# Fitting a minibinder to uracil phosphoribosyltransferase

The target is uracil phosphoribosyltransferase from a Nitrososphaerota archaeon, an enzyme that recycles uracil into the nucleotide UMP. Its site spans helices, strands and loops, mixing hydrophobic patches with charged side chains and exposed backbone.

Target sequence: MASPRITIVKHPMALEQLTLARDRRSDQVIFRKAIFRLGRILAYEFLRTLETKEVQVETPLEKSRGEKIMGNDKVVIVMILRASIPFVEGMYKMLPMARTGIISAWRGEPPDFSIEVSYAKIPTIHEDDIVIIADPMLATGHTLVEVANRVMARGKPKRLVFFSVISARQGINYVRGVYPNAEFYTCAIDRKLNEKGYIVPGLGDAGDRAFGPPY

The starting binder, 64 residues long: GLLFIFFQVDAKKTDIVLEAESREEFEEEAEELMKQGAYLLKVSELLYVFVLKGKSLVVEVKKQ

Predicted structure:
Amino acid sequence: MASPRITIVKHPMALEQLTLARDRRSDQVIFRKAIFRLGRILAYEFLRTLETKEVQVETPLEKSRGEKIMGNDKVVIVMILRASIPFVEGMYKMLPMARTGIISAWRGEPPDFSIEVSYAKIPTIHEDDIVIIADPMLATGHTLVEVANRVMARGKPKRLVFFSVISARQGINYVRGVYPNAEFYTCAIDRKLNEKGYIVPGLGDAGDRAFGPPY
Amino acid sequence: GLLFIFFQVDAKKTDIVLEAESREEFEEEAEELMKQGAYLLKVSELLYVFVLKGKSLVVEVKKQ
């Protein structure tokens, strides 16, 4: 068994949609559509890891061999509010059978800066499930570890997978330090985090870009 | 309705959780949220997420 892997998706459509998401001139509609398309593309690439079985189908003319994906009904997507909403919506196009958990988690106020969870509804996790934790930005990794801890409290999946649009190497390393078998799918690994923990060059605040600042 | 509750919640919170007591109540409130321009994601038959004015609203629909 090879070490857990990092997959950087380089498809031309992913590169173009990532560029639109990065562009400060993209409005909310363009940004959400780009994130949606990237979610769909990452889910498409993830599906390469699942096997198929041969089945019989009937065309309007005759019986034919076909294939059916095995295990796509074992996928659980964990959506982190609010930024992952369009991302997960795109994933649904490729993973329509996936169950979904929802969690709202953010860093608390000084002095402790603990991760606060205001809402969590995560389905029971079975040993043959594949959990995909979806967050457009994998920055420090602290929130993602907290979310993964709550997933593991619901059961231990066969695979723990993270989907992000943009990741920082620091955040990937942090998550792997806690979950060494975690798998990562991303469209880019950017240079660094700034002092506020933002990915640089990044794309800004994905939630604000998608939905405007909260008021 | 859900809209009034949404506006009355602490403005600093970005995520709000509500429970609709019935499918009928949910559908009435959802229609109003959509008229206000909310973004909607259906998660399941009993779980929905709206985003309006930059805030997410998680609505659980009570099982009958």
């Amino acid at each position: 068994m090879a070490s857990p892997r990092i997959t950087i998706v380089k498809h031309p459509m992913a590169l173009e949609q990532l560029t639109l998401a990065r562009d400060r001139r993209s409005d909310q509609v363009i940004f959400r559509k780009a994130i949606f398309r990237l979610g769909r593309i990452l889910a498409y690439e993830f599906l390469r890891t699942l096997e198929t079985k041969e089945v019989q189908v009937e065309t309007p003319l005759e019986k034919s061999r076909g294939e059916k994906i095995m295990g796509n009904d074992k996928v659980v997507i964990v959506m982190i509010l609010r930024a992952s909403i369009p991302f997960v919506e795109g994933m649904y196009k490729m993973l329509p059978m996936a169950r979904t958990g929802i969690i709202s988690a953010w860093r608390g106020e000084p002095p402790d800066f603990s991760i606060e969870v205001s809402y969590a509804k995560i389905p029971t996790i079975h040993e043959d499930d594949i959990v995909i934790i979806a967050d457009p930005m994998l920055a420090t990794g602290h929130t993602l570890v907290e979310v993964a801890n709550r997933v593991m409290a619901r059961g231990k999946p066969k695979r723990l997978v993270f989907f992000s649009v943009i990741s920082a190497r620091q955040g990937i390393n942090y998550v792997r330090g806690v979950y060494p078998n975690a798998e990562f799918y991303t469209c880019a690994i950017d240079r660094k985090l700034n002092e506020k923990g933002y990915i640089v060059p990044g794309l800004g605040d994905a939630g604000d870009r998608a939905f405007g600042p909260p008021y | 309705g859900l809209l009034f509750i949404f506006f009355q919640v602490d403005a600093k919170k970005t995520d709000i959780v509500l429970e609709a007591e019935s499918r009928e109540e949910f559908e009435e409130e959802a229609e109003e949220l959509m008229k206000q321009g909310a973004y909607l994601l259906k998660v399941s038959e009993l779980l929905y997420v709206f985003v309006l004015k930059g805030k997410s609203l998680v609505v659980e629909v009570k099982k009958q």

Each variant is made from the current lead, the best design so far, and compared with it. All structures and binding effects here come from computation, with none measured in the lab.

At the start, the binder's third and fourth strands lay Tyr39, Leu41, Val43, Leu47, Val49 and Val51 across a patch that includes the target's Met79, Ile85, Ile102 and Phe211. The second and fifth strands and a loop add further packing and polar contacts.

## The second and fifth strands and nearby loops

The first variant combines D15Y in the second strand with E60N in the fifth, and ranks far worse. In the starting binder, Asp15 rests against target Leu81 and hydrogen-bonds to Ser104, while Glu60 forms a hydrogen bond with target Tyr119 and a salt bridge with Lys121. The variant cannot be placed reliably. Crowding by tyrosine or loss of the salt bridge could each be responsible.

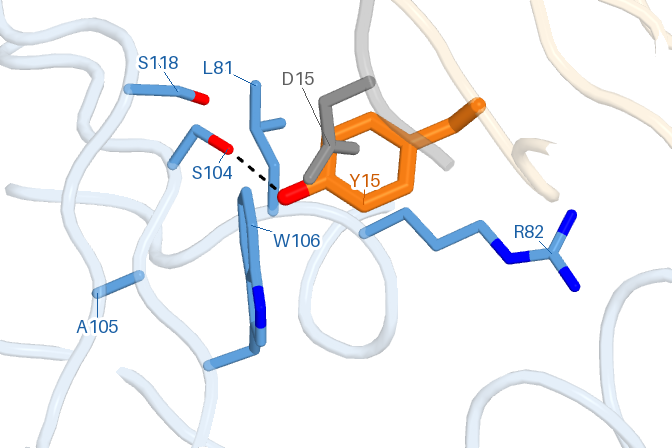
D15Y near target Leu81, Ser104 and Trp106, with the old side chain gray, the new one orange and target residues blue. Only one of the repeated predictions is pictured each time, with dashes for its possible hydrogen bonds; some don't hold up in repeat predictions, and the text doesn't count them.

D15E with S56A is predicted to improve binding. The binder's longer Glu15 keeps the contacts with target Leu81 and Ser104, while its fifth-strand Ala56, lacking serine's hydroxyl, only grazes target Arg82. Such similar contacts leave the gain unexplained. Both mutations pass into the current lead.

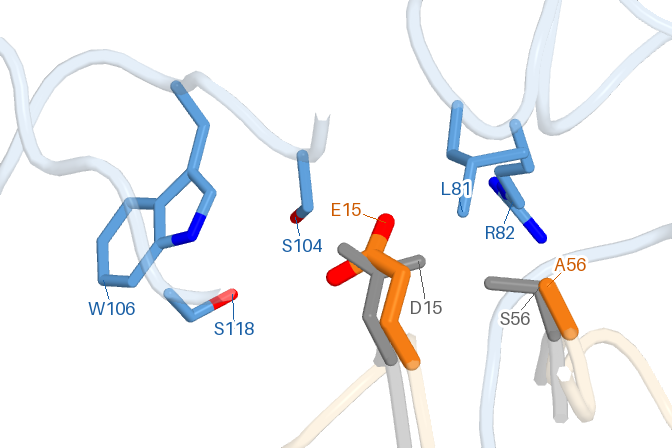
D15E and S56A, with target Leu81, Arg82 and Ser104.

Two loop mutations, L46N and K53N, leave the ranking about the same. Binder position 46 has no lasting contact in either form. At binder position 53, lysine lies against target Tyr215, whereas the shorter asparagine merely brushes Pro213 and Pro214. The current lead stays.

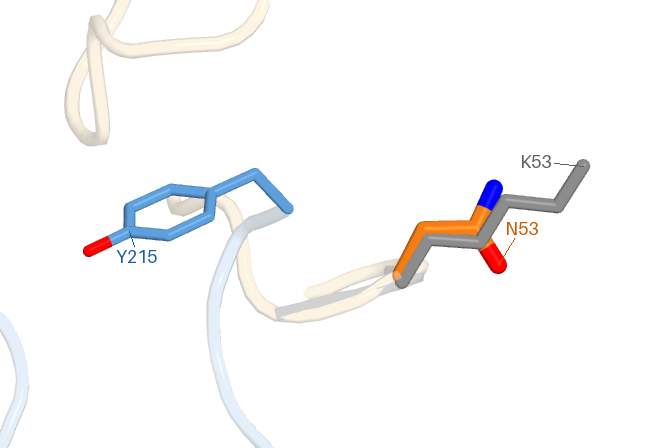
K53N beside target Tyr215.

With K55L and E60V, both in the fifth strand, the modelled interface deteriorates sharply. The current lead's Lys55 rests on target Pro214, and its Glu60 bonds to target Tyr119 and Lys121. Valine can make neither polar interaction, which may be why no dependable binding arrangement emerges, though K55L could contribute.

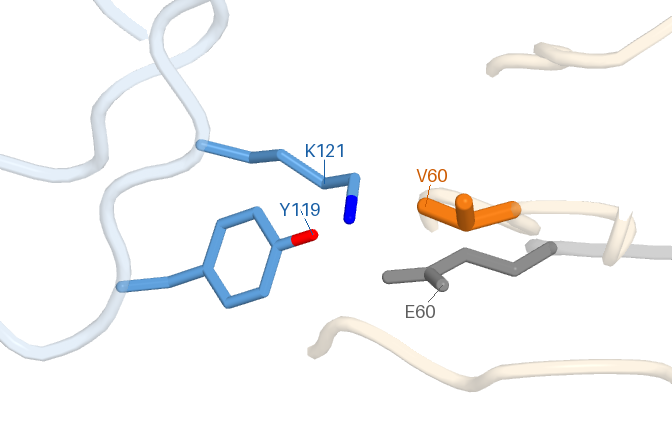
E60V with target Tyr119 and Lys121.

Pairing K53I with E60K is computed to be highly unfavorable. The mutations replace the binder side chains that meet target Tyr215, Tyr119 and Lys121, and the binder's placement becomes uncertain. Reversing the charge opposite target Lys121 plausibly turns attraction into repulsion, but that effect cannot be separated from K53I.

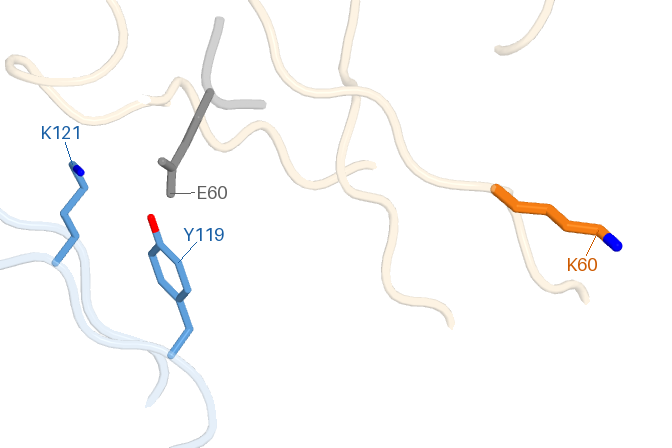
E60K overlaid on the earlier design's pose, near target Tyr119 and Lys121.

A11T in a loop and V17I in the second strand make no appreciable difference to the ranking. Binder Ala11 only skims target Tyr215, and threonine finds no steady partner. Binder Ile17 sits against target Tyr119 as valine does, so its extra carbon appears to add little. Neither mutation is kept.

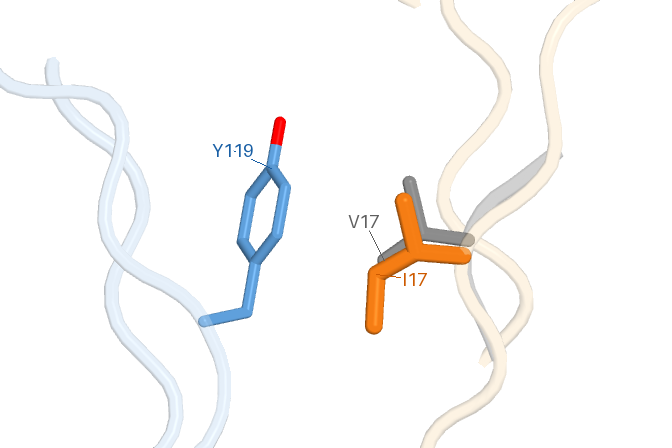
V17I against target Tyr119.

## Around the hydrophobic face

The variant carrying V51Y and K55I ranks about level with the current lead and is set aside. Binder Val51, in the fourth strand, contacts target Phe211; tyrosine also reaches Ile85 and hydrogen-bonds to Arg82. Meanwhile, binder Ile55 loses touch with target Pro214.

The binder also shifts, bringing its Phe7 and Val9 onto target Tyr119 and its Asp10 into a backbone hydrogen bond with target Ser118. Its Thr14 leaves target Pro214, and its Glu15 leaves target Leu81 and Ser104. Gains and losses may simply cancel.

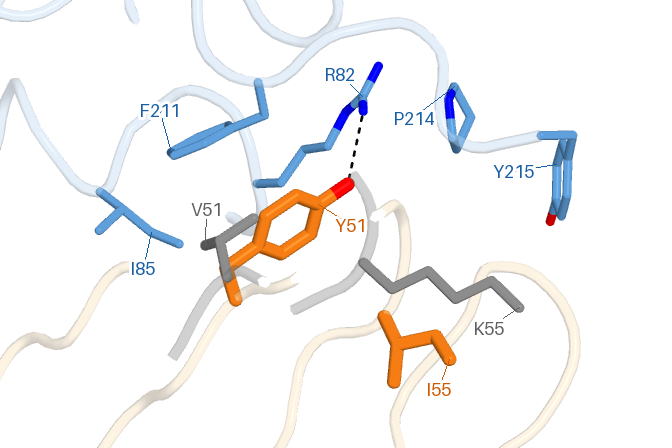
V51Y and K55I among target Arg82, Ile85, Phe211, Pro214 and Tyr215.

K53R together with V58E is predicted to impair binding severely. In the current lead, Lys53 meets target Tyr215, and fifth-strand Val58 nestles against target Ile102 and Tyr119. The variant has no convincing placement. Arginine preserves the loop's charge, so putting glutamate into a hydrophobic contact seems the likelier problem.

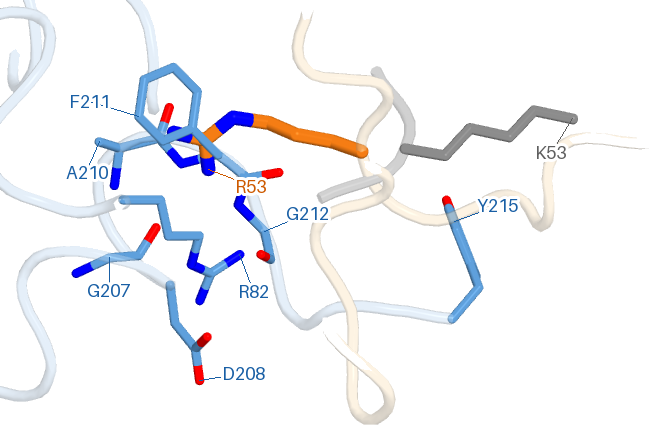
K53R overlaid on the earlier design's pose, near target Arg82, Asp208, Phe211 and Tyr215.

A11I plus V43Y ranks much worse. Binder Ala11 has little contact to lose, but the binder's third-strand Val43 fits against target Thr100. A tyrosine ring may be too large there, although without a reliable model of the complex the isoleucine cannot be ruled out.

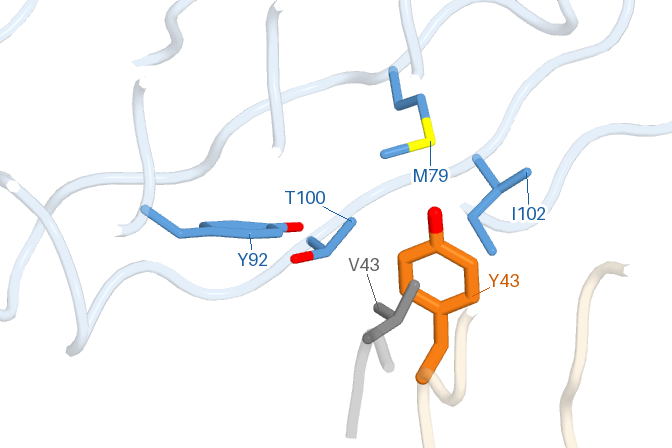
V43Y amid target Met79, Tyr92, Thr100 and Ile102.

## The binder's loops

The modelled interface improves greatly with A11E and K53N, and this variant becomes the current lead. Binder Glu11 now lies against target Trp106 and makes a backbone hydrogen bond with it, while binder Asn53 bonds backbone to backbone with target Tyr215. The binder's first strand joins in, with Phe7 on target Tyr119 and Val9 on target Leu81 and Tyr119. In exchange, binder Thr14 releases target Pro214, and binder Glu15 releases target Leu81 and Ser104.

Because K53N brings no gain alongside L46N, the result points toward Glu11 or the combination, though neither mutation is tested alone. The new hydrogen bonds involve backbone, so these side chains may help by favoring suitable loop shapes.

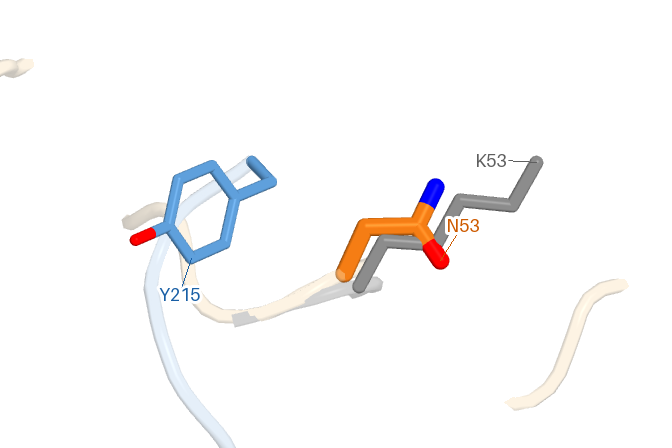
K53N and target Tyr215.

Mutating neighboring loop residues with D10E and E11K is computed to be strongly unfavorable. Binder position 10 loses its backbone hydrogen bond to target Ser118, and position 11 loses its hold on target Trp106. The first-strand contacts vanish too, as binder Thr14 and Glu15 return to target Pro214 and Ser104. This suggests that the loop helps determine how the whole binder sits.

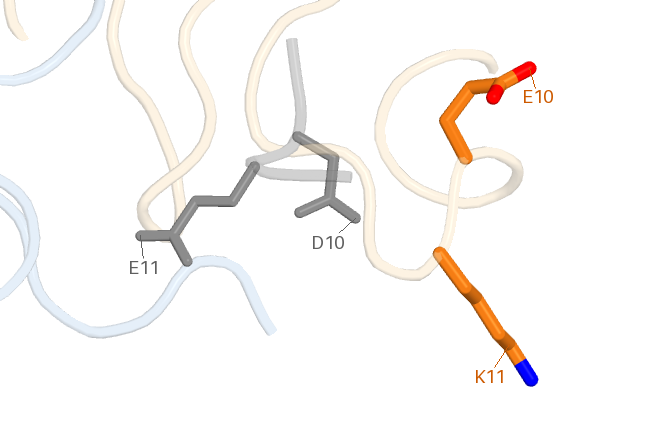
D10E and E11K, with the old binder laid onto the new pose.

K13L in the second strand and G54L in a loop together rank far worse. Binder Lys13 has only a glancing contact with target Ser118, but binder Gly54 makes a backbone hydrogen bond to target Arg82. The variant yields no trustworthy pose. Glycine permits tight turns and close approaches that leucine may not, which offers one explanation.

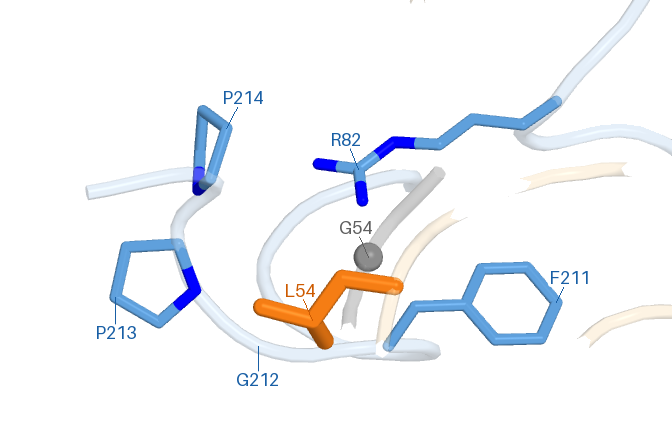
G54L near target Arg82, Phe211, Pro213 and Pro214.

## The fourth and fifth strands and the loop facing target Trp106

Predicted binding is essentially unchanged by K12R and L47Y, and the current lead stays. In the binder's loop, arginine leans on target Trp106 just as lysine does. In its fourth strand, Tyr47 keeps leucine's contacts with target Ile102 and Lys121, so a ring apparently fits. Nearby, binder Val43 gains contact with target Ile102, while binder Glu60 no longer packs against target Lys121.

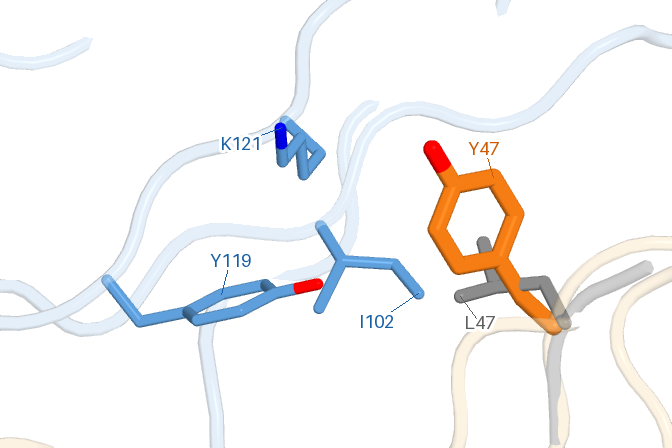
L47Y with target Ile102, Tyr119 and Lys121.

E11S with K63E makes the modelled interface deteriorate markedly. Binder Ser11 loses target Trp106 and scarcely reaches Pro214. Again the first strand disengages, and binder Thr14 and Glu15 fall back onto target Pro214 and Ser104. Position 63, in the binder's fifth strand, has no stable contact before or after, so losing Glu11 is the more probable cause.

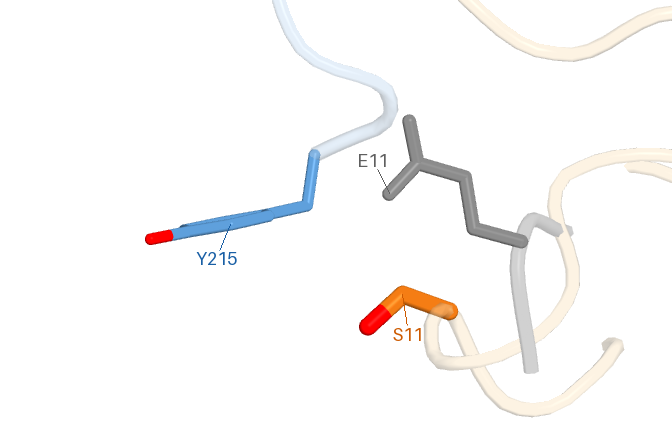
E11S with target Tyr215, the old binder laid onto the new pose.

L47W combined with E60V is predicted to impair binding greatly. The current lead's Leu47 contacts target Ile102 and Lys121, while its Glu60 hydrogen-bonds to target Tyr119 and rests against Lys121. The variant cannot be positioned with confidence. Tryptophan may exceed the room available to tyrosine, but every variant that replaces Glu60 fares similarly.

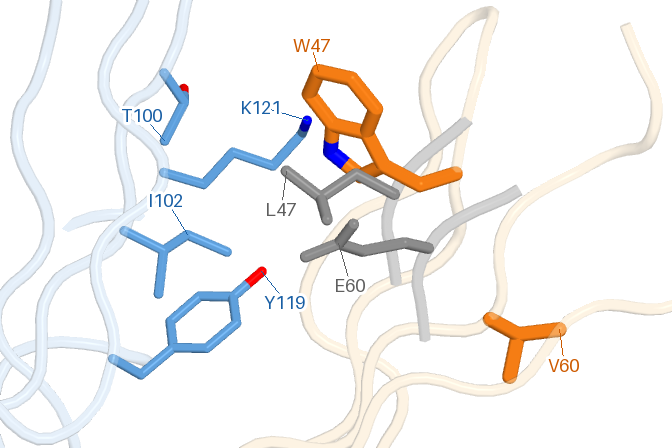
L47W and E60V overlaid on the earlier design's pose, with target Thr100, Ile102, Tyr119 and Lys121.

## The whole interface

The best design carries A11E, D15E, K53N and S56A. It ranks far better than the start, and its interface is predicted with confidence.

Its sequence: GLLFIFFQVDEKKTEIVLEAESREEFEEEAEELMKQGAYLLKVSELLYVFVLNGKALVVEVKKQ

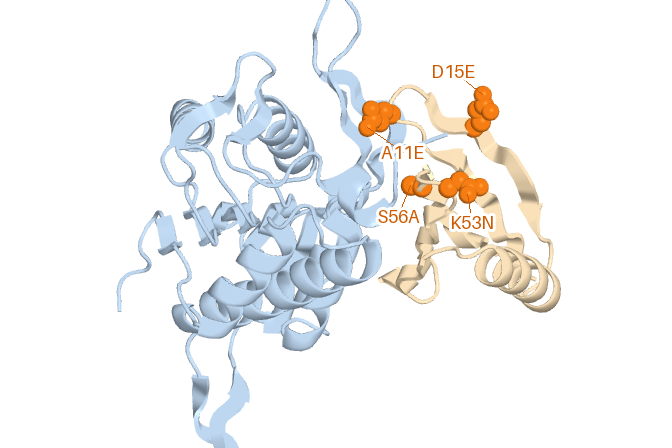
The final complex, with the target pale blue, the binder pale orange and side chains that differ from the start as orange spheres.

The predictions favor a hydrophobic sheet face. Binder Tyr39, Leu41, Val49 and Val51 cover the target's Met79, Ile85, Tyr92 and Phe211, with the binder tyrosine also hydrogen-bonding to target Glu89. Of these, only position 51 is varied. Binder Val43, Leu47 and Val58 extend that face over target Thr100, Ile102 and Tyr119. Tyrosine is tolerated at binder positions 47 and 51 without evident benefit.

Around this face, the models favor binder Asp10 and Glu11 at target Ser118 and Trp106, a long side chain such as lysine or arginine at binder position 12, and the binder's hydrophobic Phe7 and Val9 on target Tyr119. The best design also uses Asn53 and Gly54 for backbone bonds to target Tyr215 and Arg82, and acidic Glu60 beside target Tyr119 and Lys121.

Since all mutations come in pairs, the cautions are inferences. The predictions argue against replacing the binder's Glu60 or Glu11, adding bulk at its positions 43 or 54, or putting a charge into the hydrophobic contact made by its Val58.